# A nanobody against a Clostridium sardiniense BRCT domain

The nanobody covered a mixed surface on a BRCT domain-containing protein from Clostridium sardiniense: helices bearing aromatic, aliphatic and charged side chains, neighbouring loops, and both ends of the chain. All structures and effects described here were predicted by computation, without experimental testing.

Target: MENNICKNIFDGKVIVFTGTMRESISKMREIAVNYGAKTPKAVSTRTNLVVVGKNPGKKLTKARELRIDVISEDEFWEKLSL

Starting nanobody: QVQLQESGGGLVQPGGSLTLSCAASGYTDGIFSIGWFRQAPGKENEGVAAIIIPVGYPTYADSVKGRFTISRDNAKDTVYLRMNSLKPEDTAIYYCASIRLGFGGRGPQLYWGQGTQVTVSS

Here is the predicted structure of the unmutated complex.
């Protein structure tokens, strides 16, 4: 049986998390790092992806200004699901 | 250590229903993706459905959407796959699998069950 589950699906990605989620932001960042991401706290021109929960605030505004891809918390879990 | 045991497989007619169970033990604090893979003879292993616990986010392969439902009993360490409108092409060995997410400093650990046979035939 081929093991595809350990792929680095976020390899090379710089991901910022914002808003209220089903898990703490600290835990969300740990998960993303396990799959190859860098997870700075601030949105910058190097950011590839912003993951948003409820009430995401200024980080979402900045992501839109910089035309950074945005996904929901649900979409983030979808990428990690078996 | 996480251990997974499947049950509920069997023989059903096309259009029938079956519910598989995966009894999971050894869980501690953490977030897990737990779900079902299947393998028919001569075919590649394919994902069927998964749920992230304790978050509760379910996912499904396109071939089973609308027919299969994955769920978890929060009071029990058991995950269920309710399979309706079964077709001959659903015939396979179904494996429960689990991977721990958010494991700081250590890579993900994948756990597999032993498999349970589902046969759909006239």
């Amino acid at each position: 049986m081929e093991n595809n589950i350990c792929k680095n699906i976020f390899d090379g990605k710089v991901i910022v998390f914002t808003g209220t989620m089903r898990e703490s932001i600290s835990k969300m960042r740990e998960i993303a790092v396990n799959y190859g991401a860098k997870t700075p706290k601030a949105v910058s021109t190097r950011t590839n992806l912003v993951v948003v929960g409820k009430n995401p605030g200024k980080k979402l505004t900045k992501a839109r200004e910089l035309r950074i891809d945005v996904i929901s918390e649900d979409e983030f879990w979808e990428k990690l699901s078996l | 250590q996480v251990q997974l045991q499947e049950s509920g497989g069997g023989l059903v007619q096309p259009g029938g229903s079956l519910t598989l169970s995966c009894a999971a033990s050894g869980y501690t604090d953490g977030i897990f993706s737990i779900g079902w893979f299947r393998q028919a003879p001569g075919k590649e292993n394919e994902g069927v459905a998964a749920i992230i616990i304790p978050v509760g986010y379910p996912t499904y392969a396109d071939s089973v959407k609308g027919r299969f439902t994955i769920s978890r009993d929060n009071a029990k360490d058991t995950v269920y796959l309710r399979m309706n409108s079964l077709k001959p092409e659903d015939t396979a060995i179904y494996y429960c699998a689990s991977i721990r997410l958010g494991f700081g400093g250590r890579g993900p650990q994948l756990y597999w069950g032993q498999g349970t046979q589902v046969t759909v035939s006239s």

Numbering is sequential along each chain. Each step mutated the current lead, initially the starting nanobody. Mutated residues always belong to the binder, and their contact partners to the target.

## CDR2 and the helix around target Trp77

Step 1 combined Gly35Asp, Val55Leu, Tyr57Asp and Ile99Leu. Gly35 had grazed target Leu82, Val55 had rested on Arg22 and Trp77, and Ile99 on Ile5 and Leu82. Tyr57 had covered Asp74, Trp77 and Glu78. Predicted affinity was lower, and the variant could not be placed reliably. An aspartate facing two acidic residues may have been repelled.

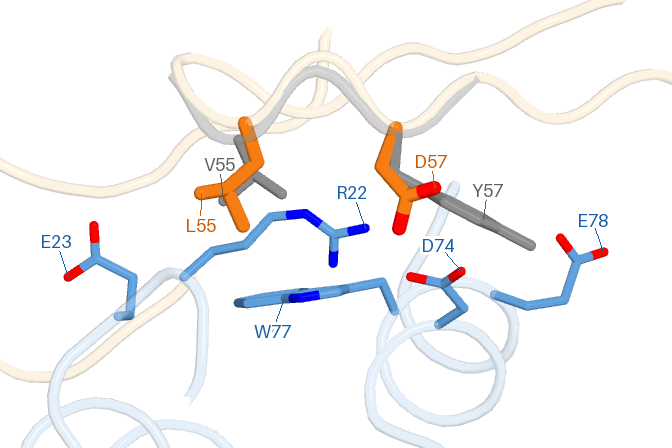
Tyr57Asp and Val55Leu overlaid on the earlier pose, with old side chains gray, new ones orange, and target residues including Arg22, Trp77 and Glu78 blue. In every panel, a dashed line is a polar contact in that particular model; the description keeps to bonds found in a majority of the models.

Step 2 paired Tyr57Phe with Phe103Lys. Tyr57 had hydrogen-bonded to target Glu78, while Phe103 had brushed Asn34. The pair was predicted to boost binding and was kept. Phe57 retained the ring's packing without the hydrogen bond, suggesting a dispensable hydroxyl, and Lys103 only skimmed target Glu30.

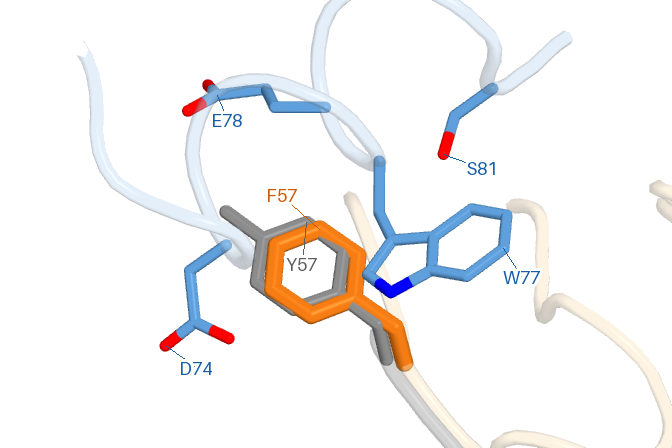
Tyr57Phe beside target Asp74, Trp77 and Glu78.

Step 3 introduced Phe57Met and Pro108Trp. Phe57 had covered target Asp74, Trp77 and Glu78, and Pro108 had met Lys7 and Tyr35. The mutations were expected to reduce affinity. No dependable complex emerged, so ring loss and tryptophan crowding both remained possible causes.

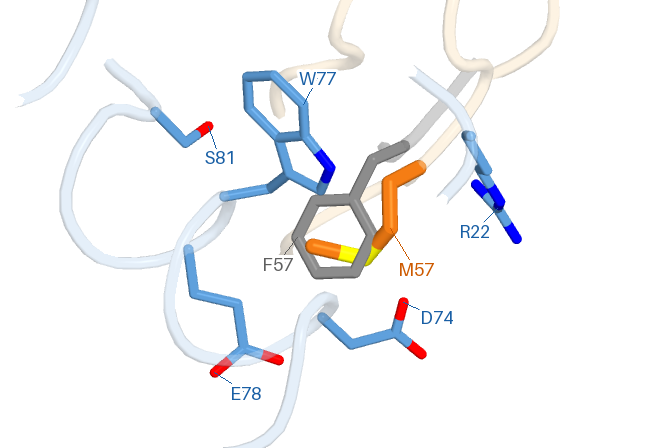
Phe57Met near target Asp74, Trp77 and Glu78.

## The helical surface from target Tyr35 to Trp77

Step 4 made Phe32Leu, Ile99Val and Gly102Gln. Phe32 had lacked a steady partner, Ile99 had touched target Leu82, and the Gly102 backbone had hydrogen-bonded to Asn34. Predicted affinity was much higher, and this became the current lead. Leu32 settled against target Ile31 and Tyr35, Val99 met Ile5, and Gln102 kept the backbone bond, although binder Ser33 lost its hold on Leu82. Leucine may have fitted a hydrophobic patch that the rigid ring could not, but its contribution was not isolated.

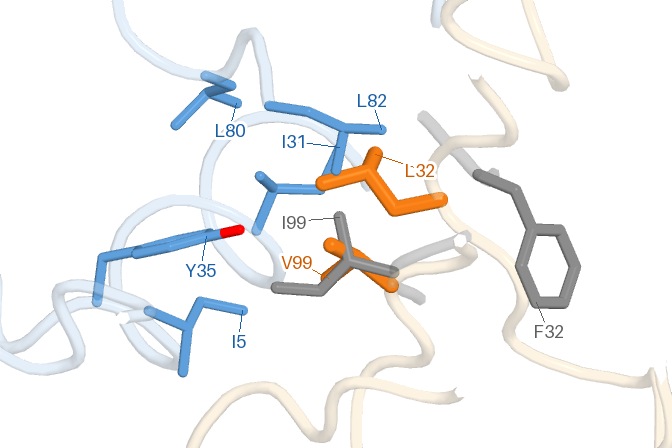
Ile99Val and Phe32Leu among target Ile5, Ile31, Tyr35 and Leu82.

Step 5 tried Ser33Asp, Ile52Leu and Phe57Tyr. Ser33 had grazed target Leu82, Ile52 had leaned on Trp77, and Phe57 had spanned Asp74, Trp77 and Glu78. The set was predicted to diminish binding sharply. Leu52 kept Trp77 and Asp33 bonded to the Leu82 backbone, but Tyr57 held only Glu78. Lost ring packing, or an acid near the target's terminal carboxylate, could explain this.

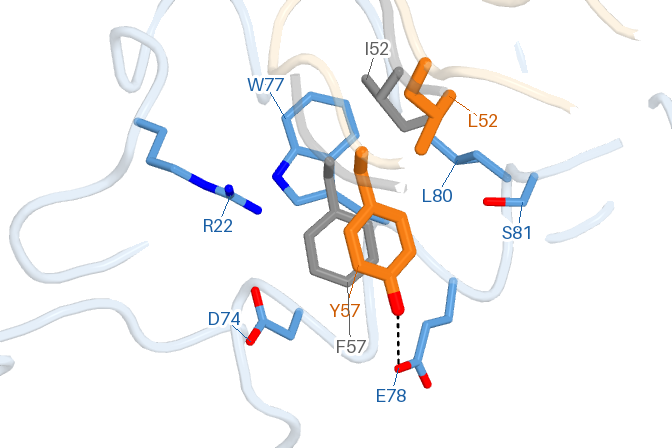
Phe57Tyr and Ile52Leu around target Trp77 and Glu78.

Step 6 joined Gly56Pro to Phe57Met. Gly56 had made no lasting contact, whereas Phe57 had lain across target Asp74, Trp77 and Glu78. Predicted affinity was lower. Met57 no longer reached Asp74, suggesting that a flexible chain covered this helix less well than a flat ring, though proline may also have strained the loop.

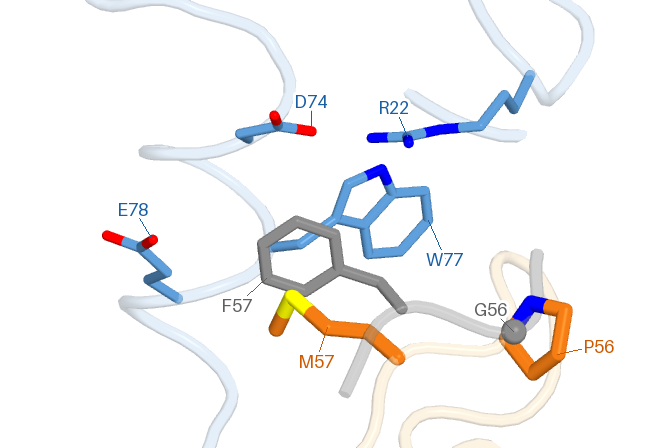
Phe57Met and Gly56Pro beside target Asp74, Trp77 and Glu78.

Step 7 made Leu32Phe and Pro108His. Leu32 had contacted target Ile31 and Tyr35, and Pro108 had touched Ile5, Lys7 and Tyr35. This pair was expected to reduce affinity. The nanobody shifted, His108 engaged Asn34 and Tyr35, and Phe32 again found no stable partner, supporting the idea that leucine fitted better.

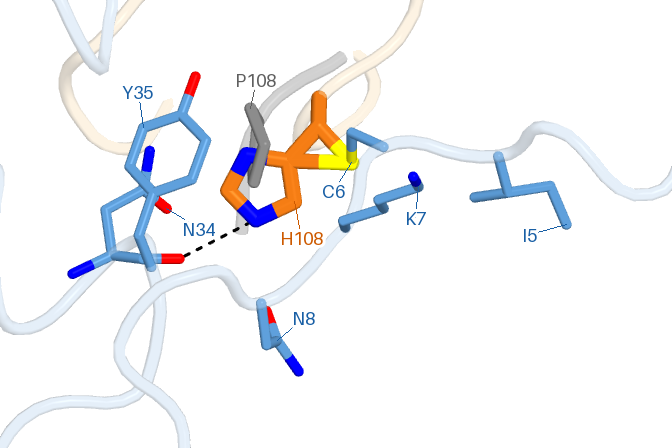
Pro108His near target Lys7, Asn34 and Tyr35.

## The target's chain ends

Step 8 introduced Gly30Asn and Ile34Thr. Gly30 had lacked a regular partner, and Ile34 had only brushed target Leu82. Predicted affinity was higher, and both mutations were carried forward. Their own contacts were unchanged and did not explain the gain. The effect may have been indirect, since binder Leu32 gained target Leu80, Val99 gained Leu82, and Thr59 hydrogen-bonded to Ser81.

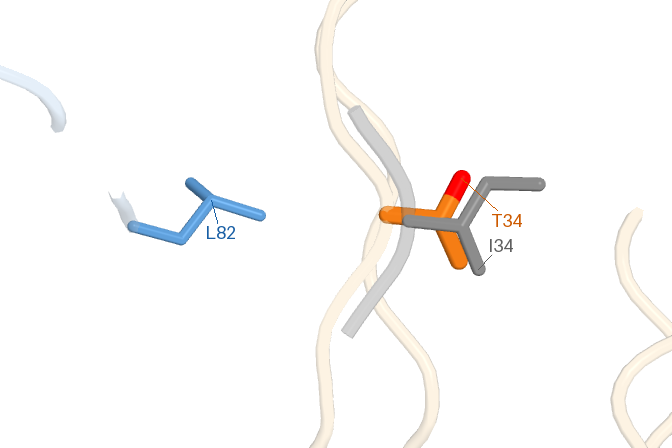
Ile34Thr beside target Leu82.

Step 9 combined Leu32Trp, Ser33Tyr, Thr59Ser and Gly105Ile. Leu32 had touched target Ile31, Tyr35 and Leu80, Ser33 had met Leu82, Thr59 had bonded to Ser81, and Gly105 had skimmed Val33 and Asn34. Together they were predicted to diminish binding. Trp32 kept its partners, but Tyr33 moved to Ile5 and Ser59 to the Leu82 backbone. Binder Phe37 and Val99 lost Leu82, perhaps because the larger rings disturbed packing around the target's tail.

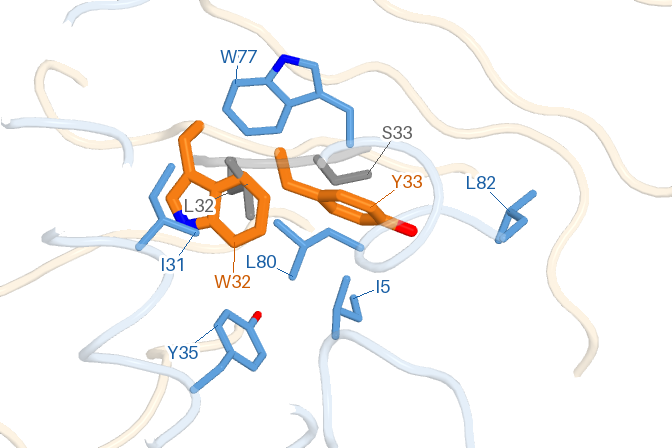
Leu32Trp and Ser33Tyr among target Ile5, Ile31, Tyr35 and Leu82.

Step 10 brought Ser33His, Thr59Lys, Gly107Arg and Pro108Met. Ser33 had rested on target Leu82 and Pro108 on Ile5, Lys7 and Tyr35, while Thr59 had bonded to Ser81 and the Gly107 backbone to Asn34. Predicted affinity was far lower. His33 and Met108 formed new hydrogen bonds, but Lys59 and Arg107 made only glancing contacts. These long, charged side chains probably fitted poorly where compact residues had sat.

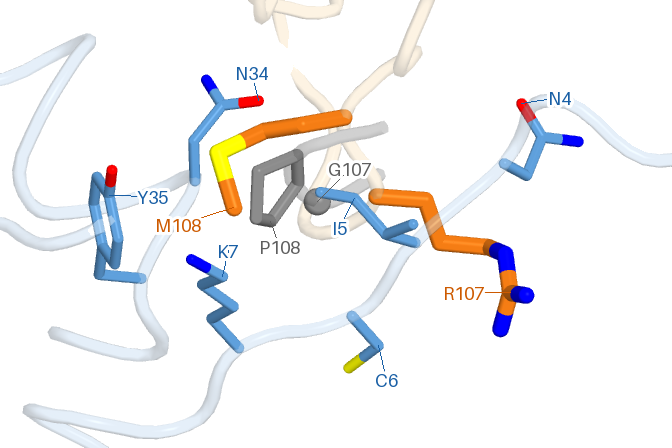
Pro108Met and Gly107Arg near target Ile5, Lys7, Asn34 and Tyr35.

Step 11 made Ser33Arg, Pro58Thr, Gly107Pro and Leu110Asp. Ser33 had touched target Leu82, Pro58 nothing consistently, Gly107 Asn34, and Leu110 Asn3 and Ile5. The combination was expected to enhance affinity and became the current lead. Arg33 hydrogen-bonded to Asn3 and the Ser81 backbone, linking both target ends, while Asp110 bonded to Asn3 and formed a salt bridge with Lys7. This polar network plausibly outweighed the Asn34 bond lost by Pro107. Thr58 remained without a partner.

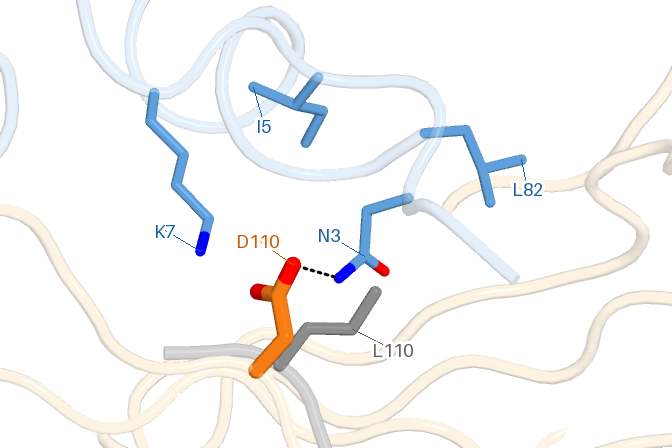
Leu110Asp beside target Asn3, Ile5 and Lys7.

Step 12 tried Pro54Glu, Thr59Tyr and Asp110Arg. Pro54 had grazed target Glu23, Thr59 had bonded to Ser81, and Asp110 had held Asn3 and Lys7. Predicted affinity was lower. Glu54 sat near the like-charged Glu23, Tyr59 packed without the hydrogen bond, and Arg110 lost the salt bridge despite reaching Asn4 and Cys6. Mismatched charges probably contributed.

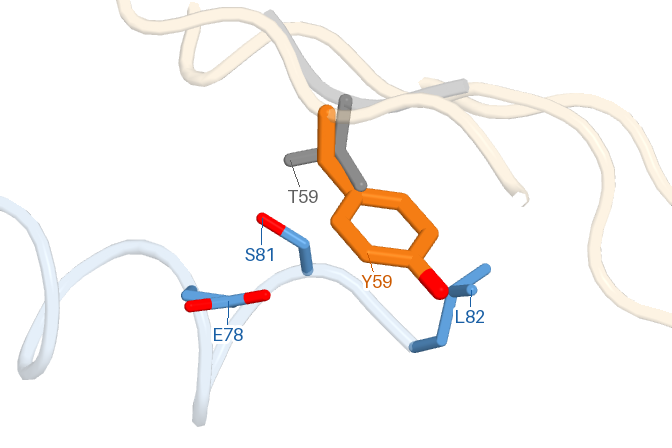
Thr59Tyr against target Glu78, Ser81 and Leu82.

## Hydrophobic packing on the helices

Step 13 paired Phe57Pro with Arg106Gly. Phe57 had covered target Asp74, Trp77 and Glu78, while Arg106 had brushed Asn34. The pair was expected to reduce affinity greatly. Pro57 reached only Trp77 and Gly106 stayed peripheral, making the missing ring the likelier cause.

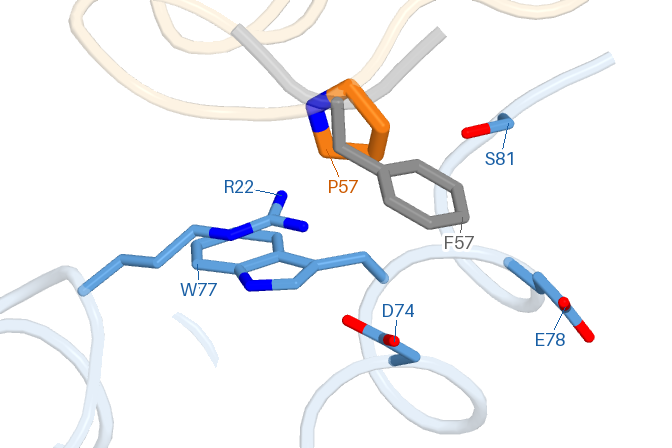
Phe57Pro near target Asp74, Trp77 and Glu78.

Step 14 made Ile52Thr and Phe57Tyr. Ile52 had rested on target Trp77 and Leu80, and Phe57 on Asp74, Trp77 and Glu78. These mutations were predicted to diminish binding. Tyr57 kept the packing and bonded to Glu78, but Thr52 lost Leu80 and binder Thr59 lost its Ser81 bond. The added hydroxyl apparently could not offset those losses.

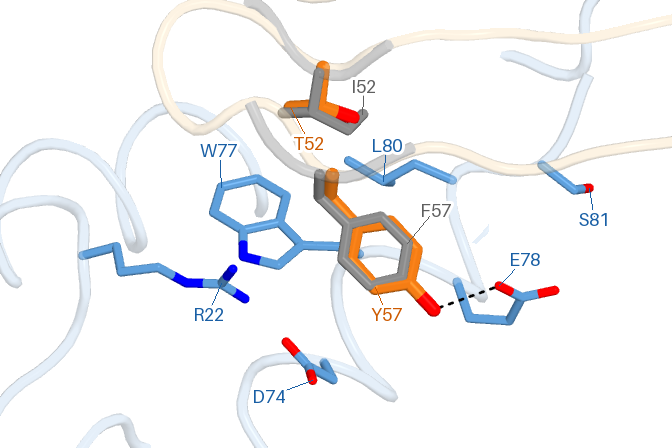
Phe57Tyr and Ile52Thr beside target Trp77, Glu78 and Leu80.

Step 15 introduced Leu32Tyr and Leu101Thr. Both leucines had pressed on target Ile31, with Leu32 also meeting Tyr35 and Leu101 meeting Asn34. Predicted affinity was much lower. Tyr32 kept its partners and hydrogen-bonded to Tyr35, while Thr101 traded its packing for a bond to Lys27. Polar groups seemed a poor substitute for hydrophobic cover here.

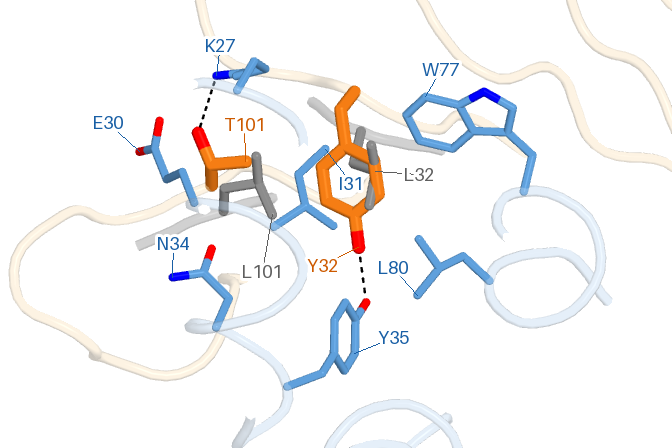
Leu32Tyr and Leu101Thr among target Lys27, Ile31, Asn34 and Tyr35.

## Polar contacts around target Asn3 and Ser81

Step 16 made the reversions Arg33Ser and Asp110Leu. Arg33 had linked target Asn3 and Ser81, and Asp110 had engaged Asn3 and Lys7. Reverting them was expected to reduce affinity. Ser33 bonded to the Leu82 backbone and Leu110 rested on Ile5, suggesting that the charged pair had mattered in step 11, without separating their roles.

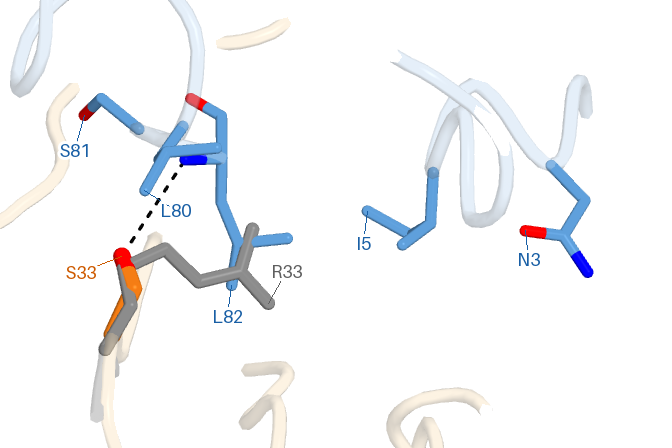
Arg33Ser near target Asn3, Ser81 and Leu82.

Step 17 combined Asn30His and Thr59Pro. In the current lead, Asn30 had hydrogen-bonded to target Lys27, and Thr59 to Ser81. The change was predicted to diminish binding. His30 found no steady partner and Pro59 merely lay against Ser81, so the lost hydrogen bonds were a likely cause.

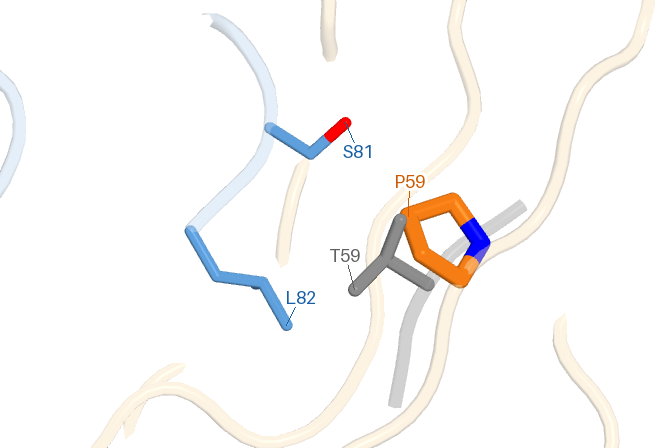
Thr59Pro beside target Ser81 and Leu82.

## The whole interface

The best design came from step 11, with a confidently modelled interface and much higher predicted affinity than the start. It carried Gly30Asn, Phe32Leu, Ser33Arg, Ile34Thr, Tyr57Phe, Pro58Thr, Ile99Val, Gly102Gln, Phe103Lys, Gly107Pro and Leu110Asp.

Final nanobody: QVQLQESGGGLVQPGGSLTLSCAASGYTDNILRTGWFRQAPGKENEGVAAIIIPVGFTTYADSVKGRFTISRDNAKDTVYLRMNSLKPEDTAIYYCASVRLQKGGRPPQDYWGQGTQVTVSS

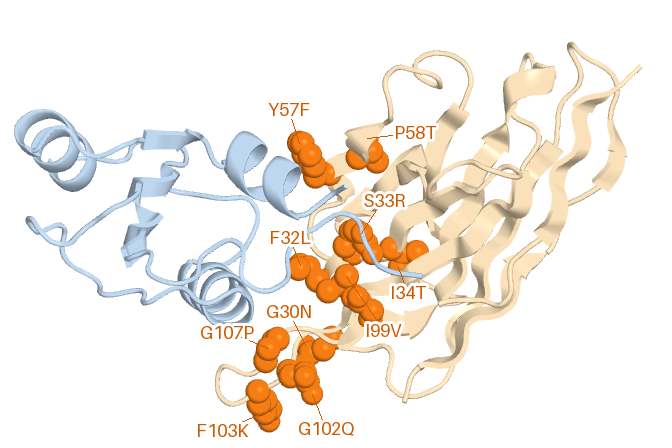
The final complex, with the target pale blue, the binder pale orange, and side chains differing from the start as orange spheres.

No mutation was tried alone, so individual preferences remained inferences. The predictions favored hydrophobic cover on the helices: binder Phe57 and Ile52 around target Trp77, and binder Leu32 and Leu101 around target Ile31. At the chain ends they favored matched polar groups, with binder Arg33 linking Asn3 and Ser81, Asp110 facing Lys7, and a compact Thr59 bonding to Ser81. Binder framework residues Phe37 and Trp112 covered target Leu82 and Met1, respectively.

The predictions disfavored replacing binder Phe57, putting aromatic rings at binder position 32, exchanging binder Thr59, and placing like charges near target Glu23, Glu78 or Lys7. On the helices, they generally favored keeping snug hydrophobic packing over trading it for a hydrogen bond.